The target is a Rap1a immunity protein domain-containing protein from Xanthomonas, possibly one domain of it, and the binder is a nanobody. Every structure and binding outcome here is predicted, not measured.

Target sequence: MVRIDPRPGVHMQRRVPWLMSAALTVLSASALARVPEPWEPSGRKLLEAGLDGSLAPEIAPEQTELKVMLSANRAGAYLLGVASSSYRTQWCMPAGKSGPPDMQAIISDIGALPDARLDEAAPALIVQALAKRYPCRK

Starting nanobody: QVQLQESGGGLVQAGGSLRLSCAASGNINSDNNFGWYRQAPGKEREFVAGIWKRVTKYADSVKGRFTISRDNAKNTVYLQMNSLKPEDTAVYYCAAKENFFGSRYWGQGTQVTVSS

In silico complex, binder last:
């Protein structure tokens, strides 16, 4: 049966030629919105974690406060992981600031995006939100 | 903090409709997360619907029948309940969070009873 990978340009980009990388660098990272891989949450999935506790499936439904609190904290940990791995390459703290980034502001910025954007890969949306608030250089 | 007052509950025949309202007061802003939960006698409190900014989420049991909405000018969250079934009988609670990571606050609840 046909299994076509619909993820052009994302998959194991060791094949991206130097010239292609340079061209993409001239275009901002935000110009190349991408679909989540099956193992990645979408922005929507990340945001829903604060509504229904869906990132804490092991917590019983009757423990509603714990379930949603833990789910939101897991979304926060995901956000911090992406932030940590992209620090000083995709976003930068201003001189004299020691961090961490404002997690509530970042998740709120993602929540303010147009609805269609919320189905994009969460890590890309997180990096874009971080870069907007905390640009490198200049 | 945020204070919540539900209204609009009552008795309705199966197939009918009700609209619940949740008036919010205190420190209200665009980062407040709102939801509706319900608890039937002898049952667990369960998630019904949630709204934060433009993101909405529904429990599978109510999708297509219930609609959550928010009127920022009135600081009021609504639950439009259509095609009501006896299994929708419960006390319905409005809930709010200050922000994505904040603590949840509960209203007092409003009774919805759906007769067959």

Numbering runs sequentially along each chain, not by an antibody scheme. The nanobody starts on a mostly helical surface. Its CDR2 lies against the target's Leu47 and the stretch from Ile107 to Leu118, CDR3 reaches Ala72, Gly76 and Gln104, and CDR1 hydrogen-bonds to Ser108. Each round mutates the baseline, the best design so far. Mutated residues are always the binder's, and their contact partners are the target's.

## Round 1: W52Y and K97R

Trp52 packs against Leu47, Ile107, Ser108 and Gly111, and Lys97 hydrogen-bonds to the target's Gly50 backbone. Flag on this pair: a predicted affinity gain. Tyr52 keeps Leu47 and Ile107 and adds a hydrogen bond to Gln104, as does the binder's Asp31. Arg97 retains the backbone bond. The added polar contacts may explain the gain, and both mutations enter the baseline.

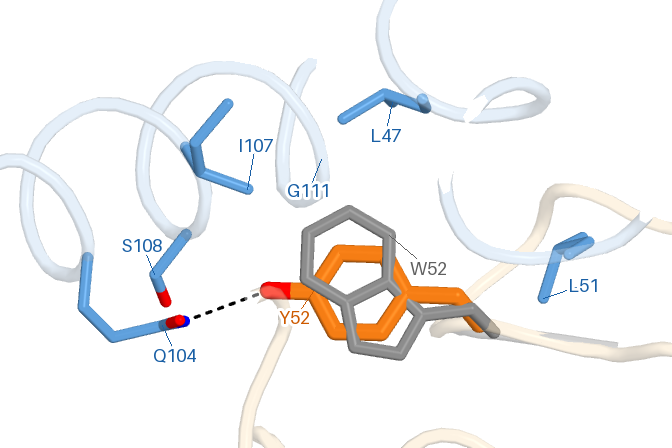
W52Y (old side chain gray, new orange) among the target's Leu47, Gln104 and Ile107 (blue). The close-ups each come from a single predicted structure, whose polar contacts are dashed; a bond that most other predictions lack is treated as absent in the text.

## Round 2: I51E and Y52S

Ile51 grazes the target's Leu51, while Tyr52 touches Leu47, Ile107 and Gln104. Carrying these mutations, the binder is predicted to interact far more weakly than the baseline. Ser52 loses all three contacts, and Glu51 adds none. Removing the ring may cost packing, and a charge at the normally inward-facing position 51 could unsettle CDR2.

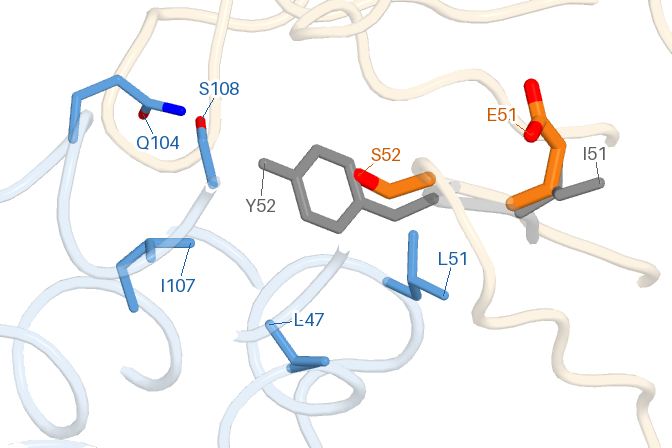
Y52S and I51E, with the target's Leu47, Leu51, Gln104 and Ile107.

## Round 3: G50D and R97Q

The binder's Gly50 only brushes Leu51, and Arg97 bonds to the backbone of the target's Gly50. The pair likely disfavors complex formation, by a large predicted margin. Gln97 loses that bond, Asp50 presses against Leu51, and the binder's Phe47 loses Leu51 and Asp52. Crowding a carboxylate against a hydrophobic side chain is a plausible cause.

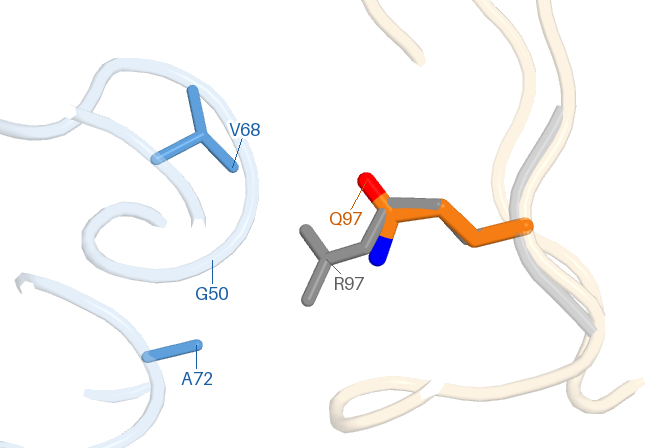
R97Q beside the target's Gly50, Val68 and Ala72.

## Round 4: F100P and F101S

Phe100 contacts Leu47, Gly50, Ala72, Ala75 and Ile107, and its backbone bonds to Gln104. Phe101 covers Ala72, Gly76, Met103 and Ile107. Flag on these mutations: a large predicted affinity loss. Pro100 reaches only Gly76 and Ile107 and loses the bond, while Ser101 keeps only Ala72. The target's small alanines and glycines seem to leave hollows that these replacements cannot fill.

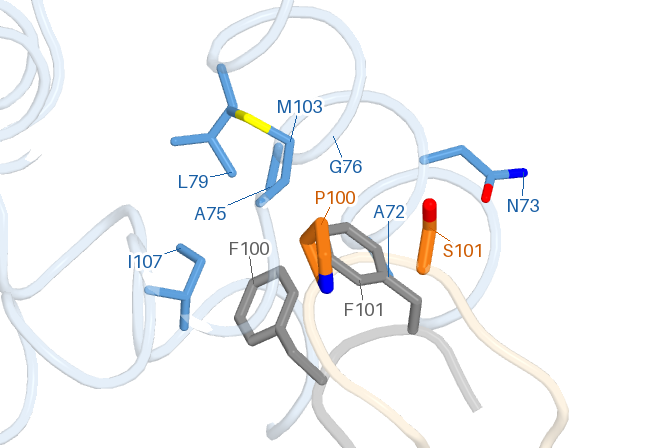
F100P and F101S near the target's Ala72, Ala75, Gly76, Met103 and Ile107.

## Round 5: Y52F and F100L

Tyr52 bonds to Gln104 beside Leu47 and Ile107, and Phe100 spans the hollow from Leu47 to Ala75. With both replaced, the modelled interaction is much weaker than the baseline's. Phe52 still packs but lacks the hydroxyl for bonding, and Leu100 no longer reaches Leu47 or Gly50. Hydrophobicity alone appears insufficient, though the two effects cannot be separated.

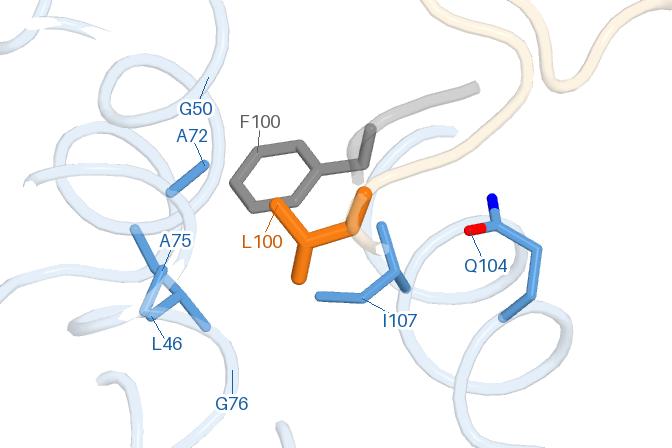
F100L with the target's Gly50, Ala72, Ala75 and Ile107.

## Round 6: Y52L and V55M

Tyr52 contacts Leu47, Ile107 and Gln104, while Val55 touches only Leu47. These mutations likely leave predicted complex formation about unchanged. Leu52 packs only against Leu51, but Met55 spreads across Leu47, Glu48, Leu51 and Leu118. The longer methionine may offset the missing ring, so tyrosine does not look indispensable. The baseline stays.

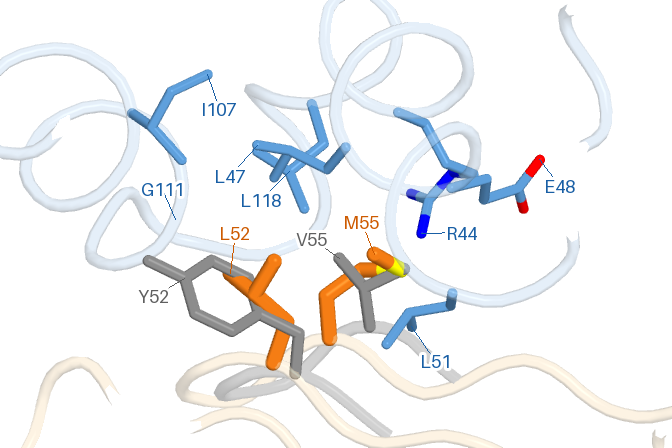
V55M and Y52L with the target's Leu47, Glu48, Leu51 and Leu118.

## Round 7: R97T and F101W

Arg97 bonds to the target's Gly50, and Phe101 lies over Ala72, Gly76, Met103 and Ile107. Flag on this pair: a possible no-op for predicted affinity. Thr97 makes no lasting contact, while Trp101 keeps all four partners and adds a bond to the Ala72 backbone. The site evidently has room for a larger ring. Neither mutation is kept.

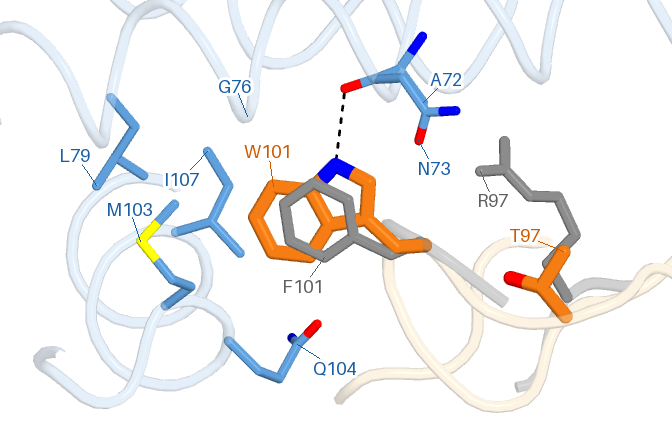
F101W and R97T, with the target's Ala72, Gly76, Met103 and Ile107.

## Round 8: N33L and R104F

In the baseline, Asn33 rests against Leu51, and Arg104 hydrogen-bonds to Thr64 and forms a salt bridge with Glu65. Carrying both mutations, the binder is predicted to interact more strongly. Leu33 covers Gly50 and Leu51, Phe104 packs against Glu65, Val68 and Met69, and the binder's Trp106 gains Thr64. Burying nonpolar surface may be worth more than a salt bridge that competes with water. Both mutations join the baseline.

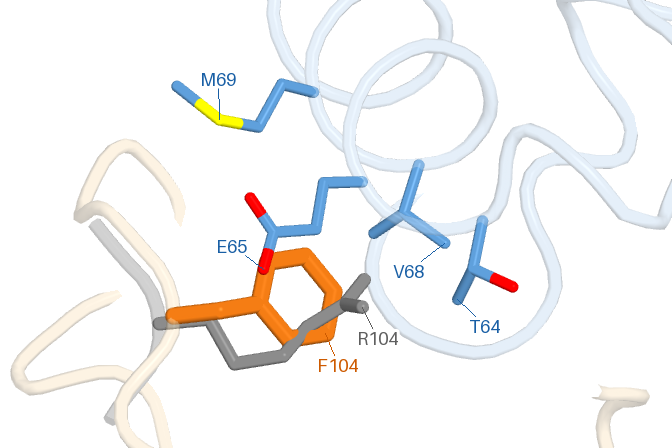
R104F beside the target's Thr64, Glu65, Val68 and Met69.

## Round 9: I51V and T56Y

Ile51 and Thr56 only skim the target's Leu51 and Glu48, respectively. The pair likely has little effect on predicted complex formation. Val51 and Tyr56 remain just as peripheral, which probably explains the tolerance. Neither is kept.

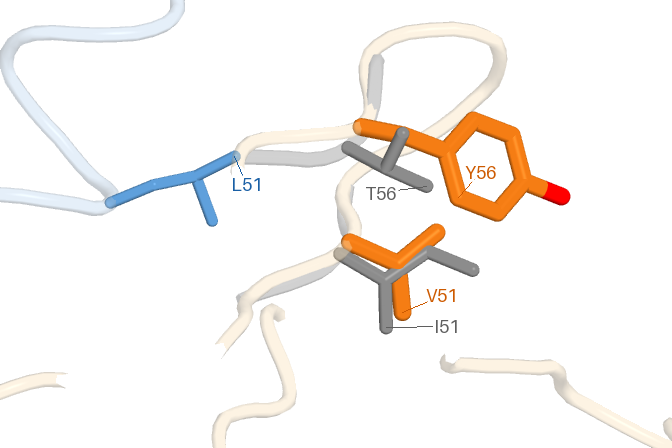
I51V and T56Y with the target's Leu51.

## Round 10: L33H and R54N

Leu33 covers Gly50 and Leu51, while Arg54 packs against Leu113 and Pro114 and bonds to the Leu113 backbone. Flag on these mutations: little predicted change in affinity. His33 keeps Leu51, and Asn54 bonds to the backbones of Gly111, Ala112 and Leu113. Those bonds may compensate for lost packing, and they need no positive charge. The baseline stands.

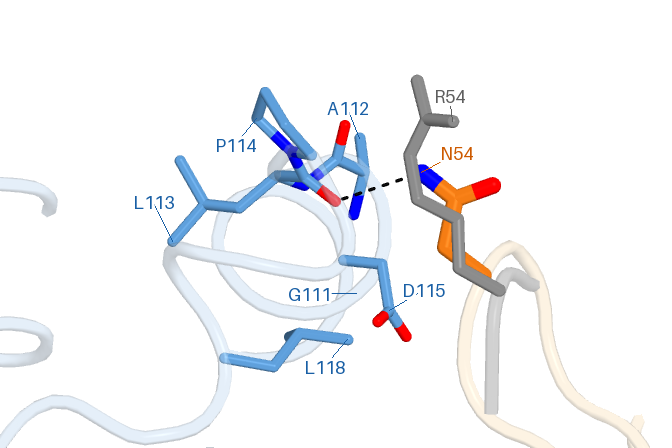
R54N along the target's Gly111, Ala112, Leu113 and Pro114.

## Round 11: Y52R and T56N

Tyr52 now packs against Leu47, Leu51 and Ile107 and bonds to Gln104, while Thr56 grazes Glu48. With these mutations, the computed interaction is weaker than the baseline's. Arg52 trades all those contacts for one bond to Ser108, and Asn56 stays peripheral. Leaving the hydrophobic patch uncovered is the likelier cause.

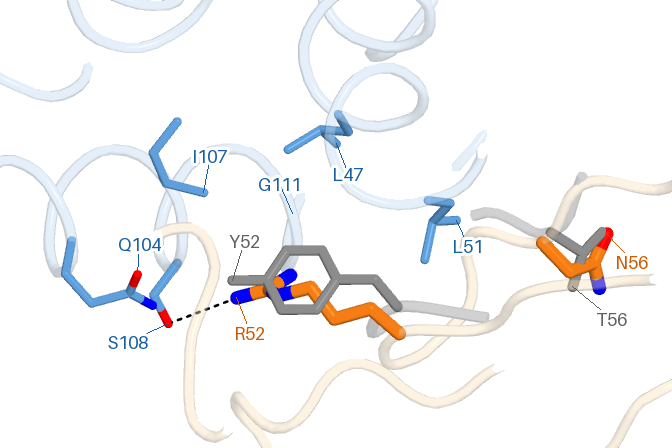
Y52R and T56N, with the target's Leu47, Leu51, Ile107 and Ser108.

## Round 12: T56L and N99G

Thr56 hardly meets Glu48, and Asn99 packs against Gln104. The pair likely leaves complex formation as predicted for the baseline. Leu56 remains at the edge and Gly99 nearly loses Gln104, suggesting that neither side chain contributes much. Both mutations are dropped.

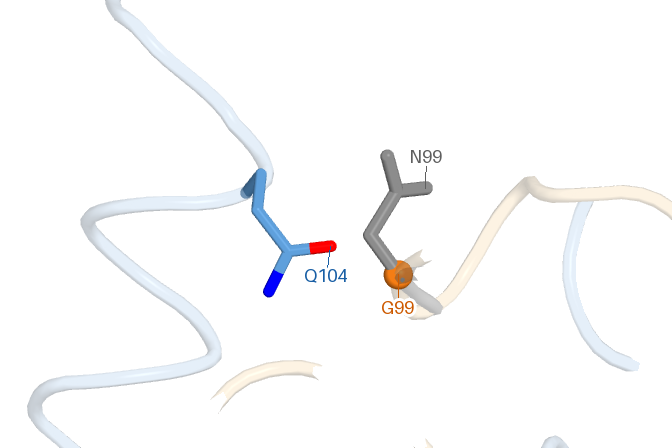
N99G beside the target's Gln104.

## Round 13: R97T and F100V

Arg97 bonds to the target's Gly50, and Phe100 fills the hollow beside it. Flag on this pair: a predicted affinity loss. Thr97 again has no steady partner. Val100 keeps Gln104 and Ile107 but loses Leu47, Gly50, Ala72 and Ala75. Since R97T was tolerated alongside F101W, the missing phenyl ring is the stronger suspect.

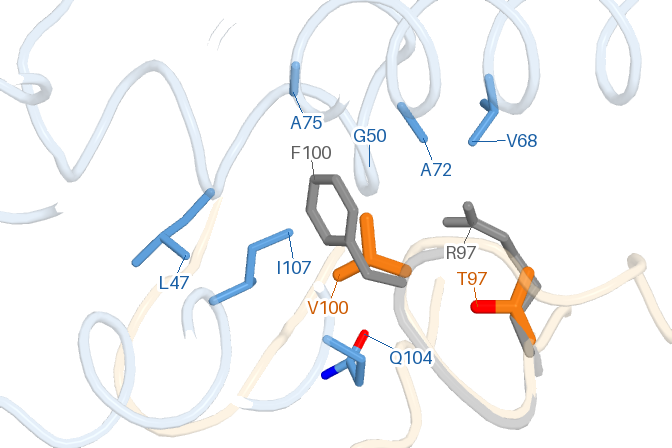
F100V and R97T with the target's Leu47, Gly50, Ala72, Ala75 and Ile107.

## Round 14: R97L and S103N

Arg97 holds its backbone bond to the target's Gly50, and Ser103 brushes Met69. Carrying these mutations, the binder roughly matches the baseline in predicted strength. Leu97 and Asn103 touch the target only lightly, while the binder's Tyr37 gains a bond to the Leu51 backbone. The Arg97 bond again looks replaceable. The baseline is retained.

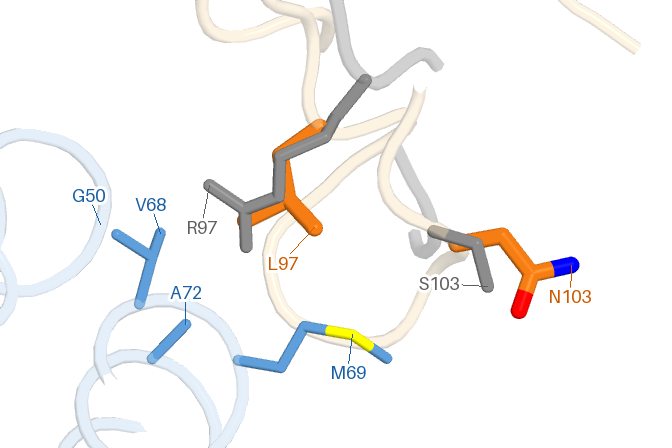
R97L and S103N near the target's Gly50, Val68, Met69 and Ala72.

## Round 15: K53S and F101V

Lys53 bonds to Ser108 and packs against it and Gly111, while Phe101 covers Ala72, Gly76, Met103 and Ile107. The pair likely disfavors complex formation in the model. Ser53 bonds to the Gly111 backbone instead, and Val101 reaches only Ala72 and Asn73. Valine appears too short for this site, though K53S may share the cost.

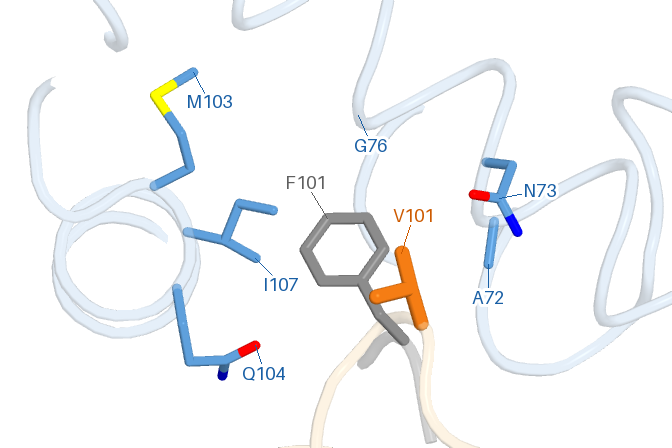
F101V with the target's Ala72, Asn73, Gly76, Met103 and Ile107.

## Round 16: D31A and R54Y

Asp31 bonds to Gln104 and Ser108, and Arg54 engages Leu113 and Pro114. Flag on these mutations: lower predicted affinity. Ala31 has no stable contact, Tyr54 merely packs against Ala112, and the binder's Leu33 loses Gly50 and Leu51. Removing hydrogen bonds from both loops probably loosens the fit.

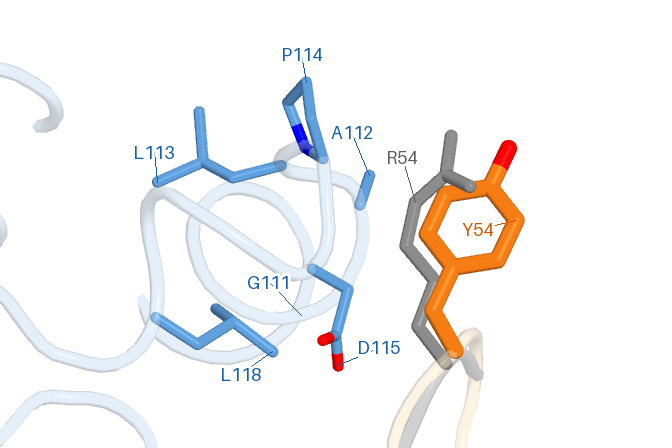
R54Y beside the target's Ala112, Leu113 and Pro114.

## What the target wants

The best design is the baseline from round 8, carrying N33L, W52Y, K97R and R104F. It is predicted to bind far better than the start, with a confidently modelled interface.

Final nanobody: QVQLQESGGGLVQAGGSLRLSCAASGNINSDNLFGWYRQAPGKEREFVAGIYKRVTKYADSVKGRFTISRDNAKNTVYLQMNSLKPEDTAVYYCAARENFFGSFYWGQGTQVTVSS

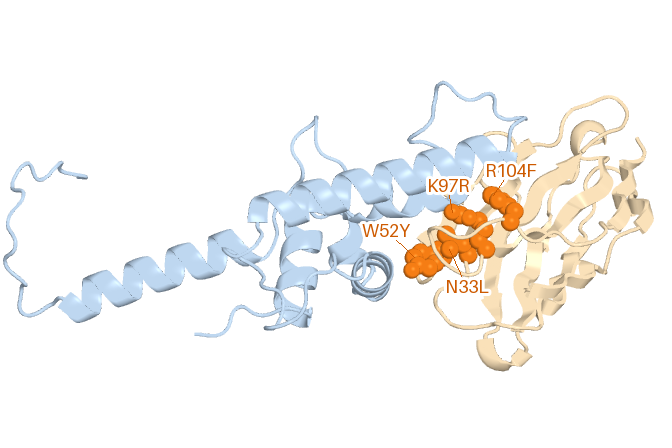
The whole final complex, with the target pale blue, the binder pale orange and side chains that differ from the start as orange spheres.

The predictions favor large aromatics at the CDR3 tip: phenylalanine at 100, reaching from the target's Leu47 to Ala75, and phenylalanine or tryptophan at 101, over Gly76 and Met103. They also favor nonpolar cover for the target's Leu47, Leu51, Val68 and Met69, supplied by the binder's Tyr52, Leu33 and Phe104. All mutations came in pairs, so individual credit remains an inference.

Around this core, the models favor hydrogen-bonding side chains: Asp31 and Lys53 toward the target's Gln104 and Ser108, and arginine or asparagine at 54 toward the Leu113 backbone. The binder's Lys57 retains salt bridges to Glu48 and Asp52 but was never varied. Binder positions 56, 97, 99 and 103 appear more permissive. The predictions argue against shrinking 100 or 101, placing serine or arginine at 52, and introducing acids at the binder's 50 or 51, next to the target's Leu51.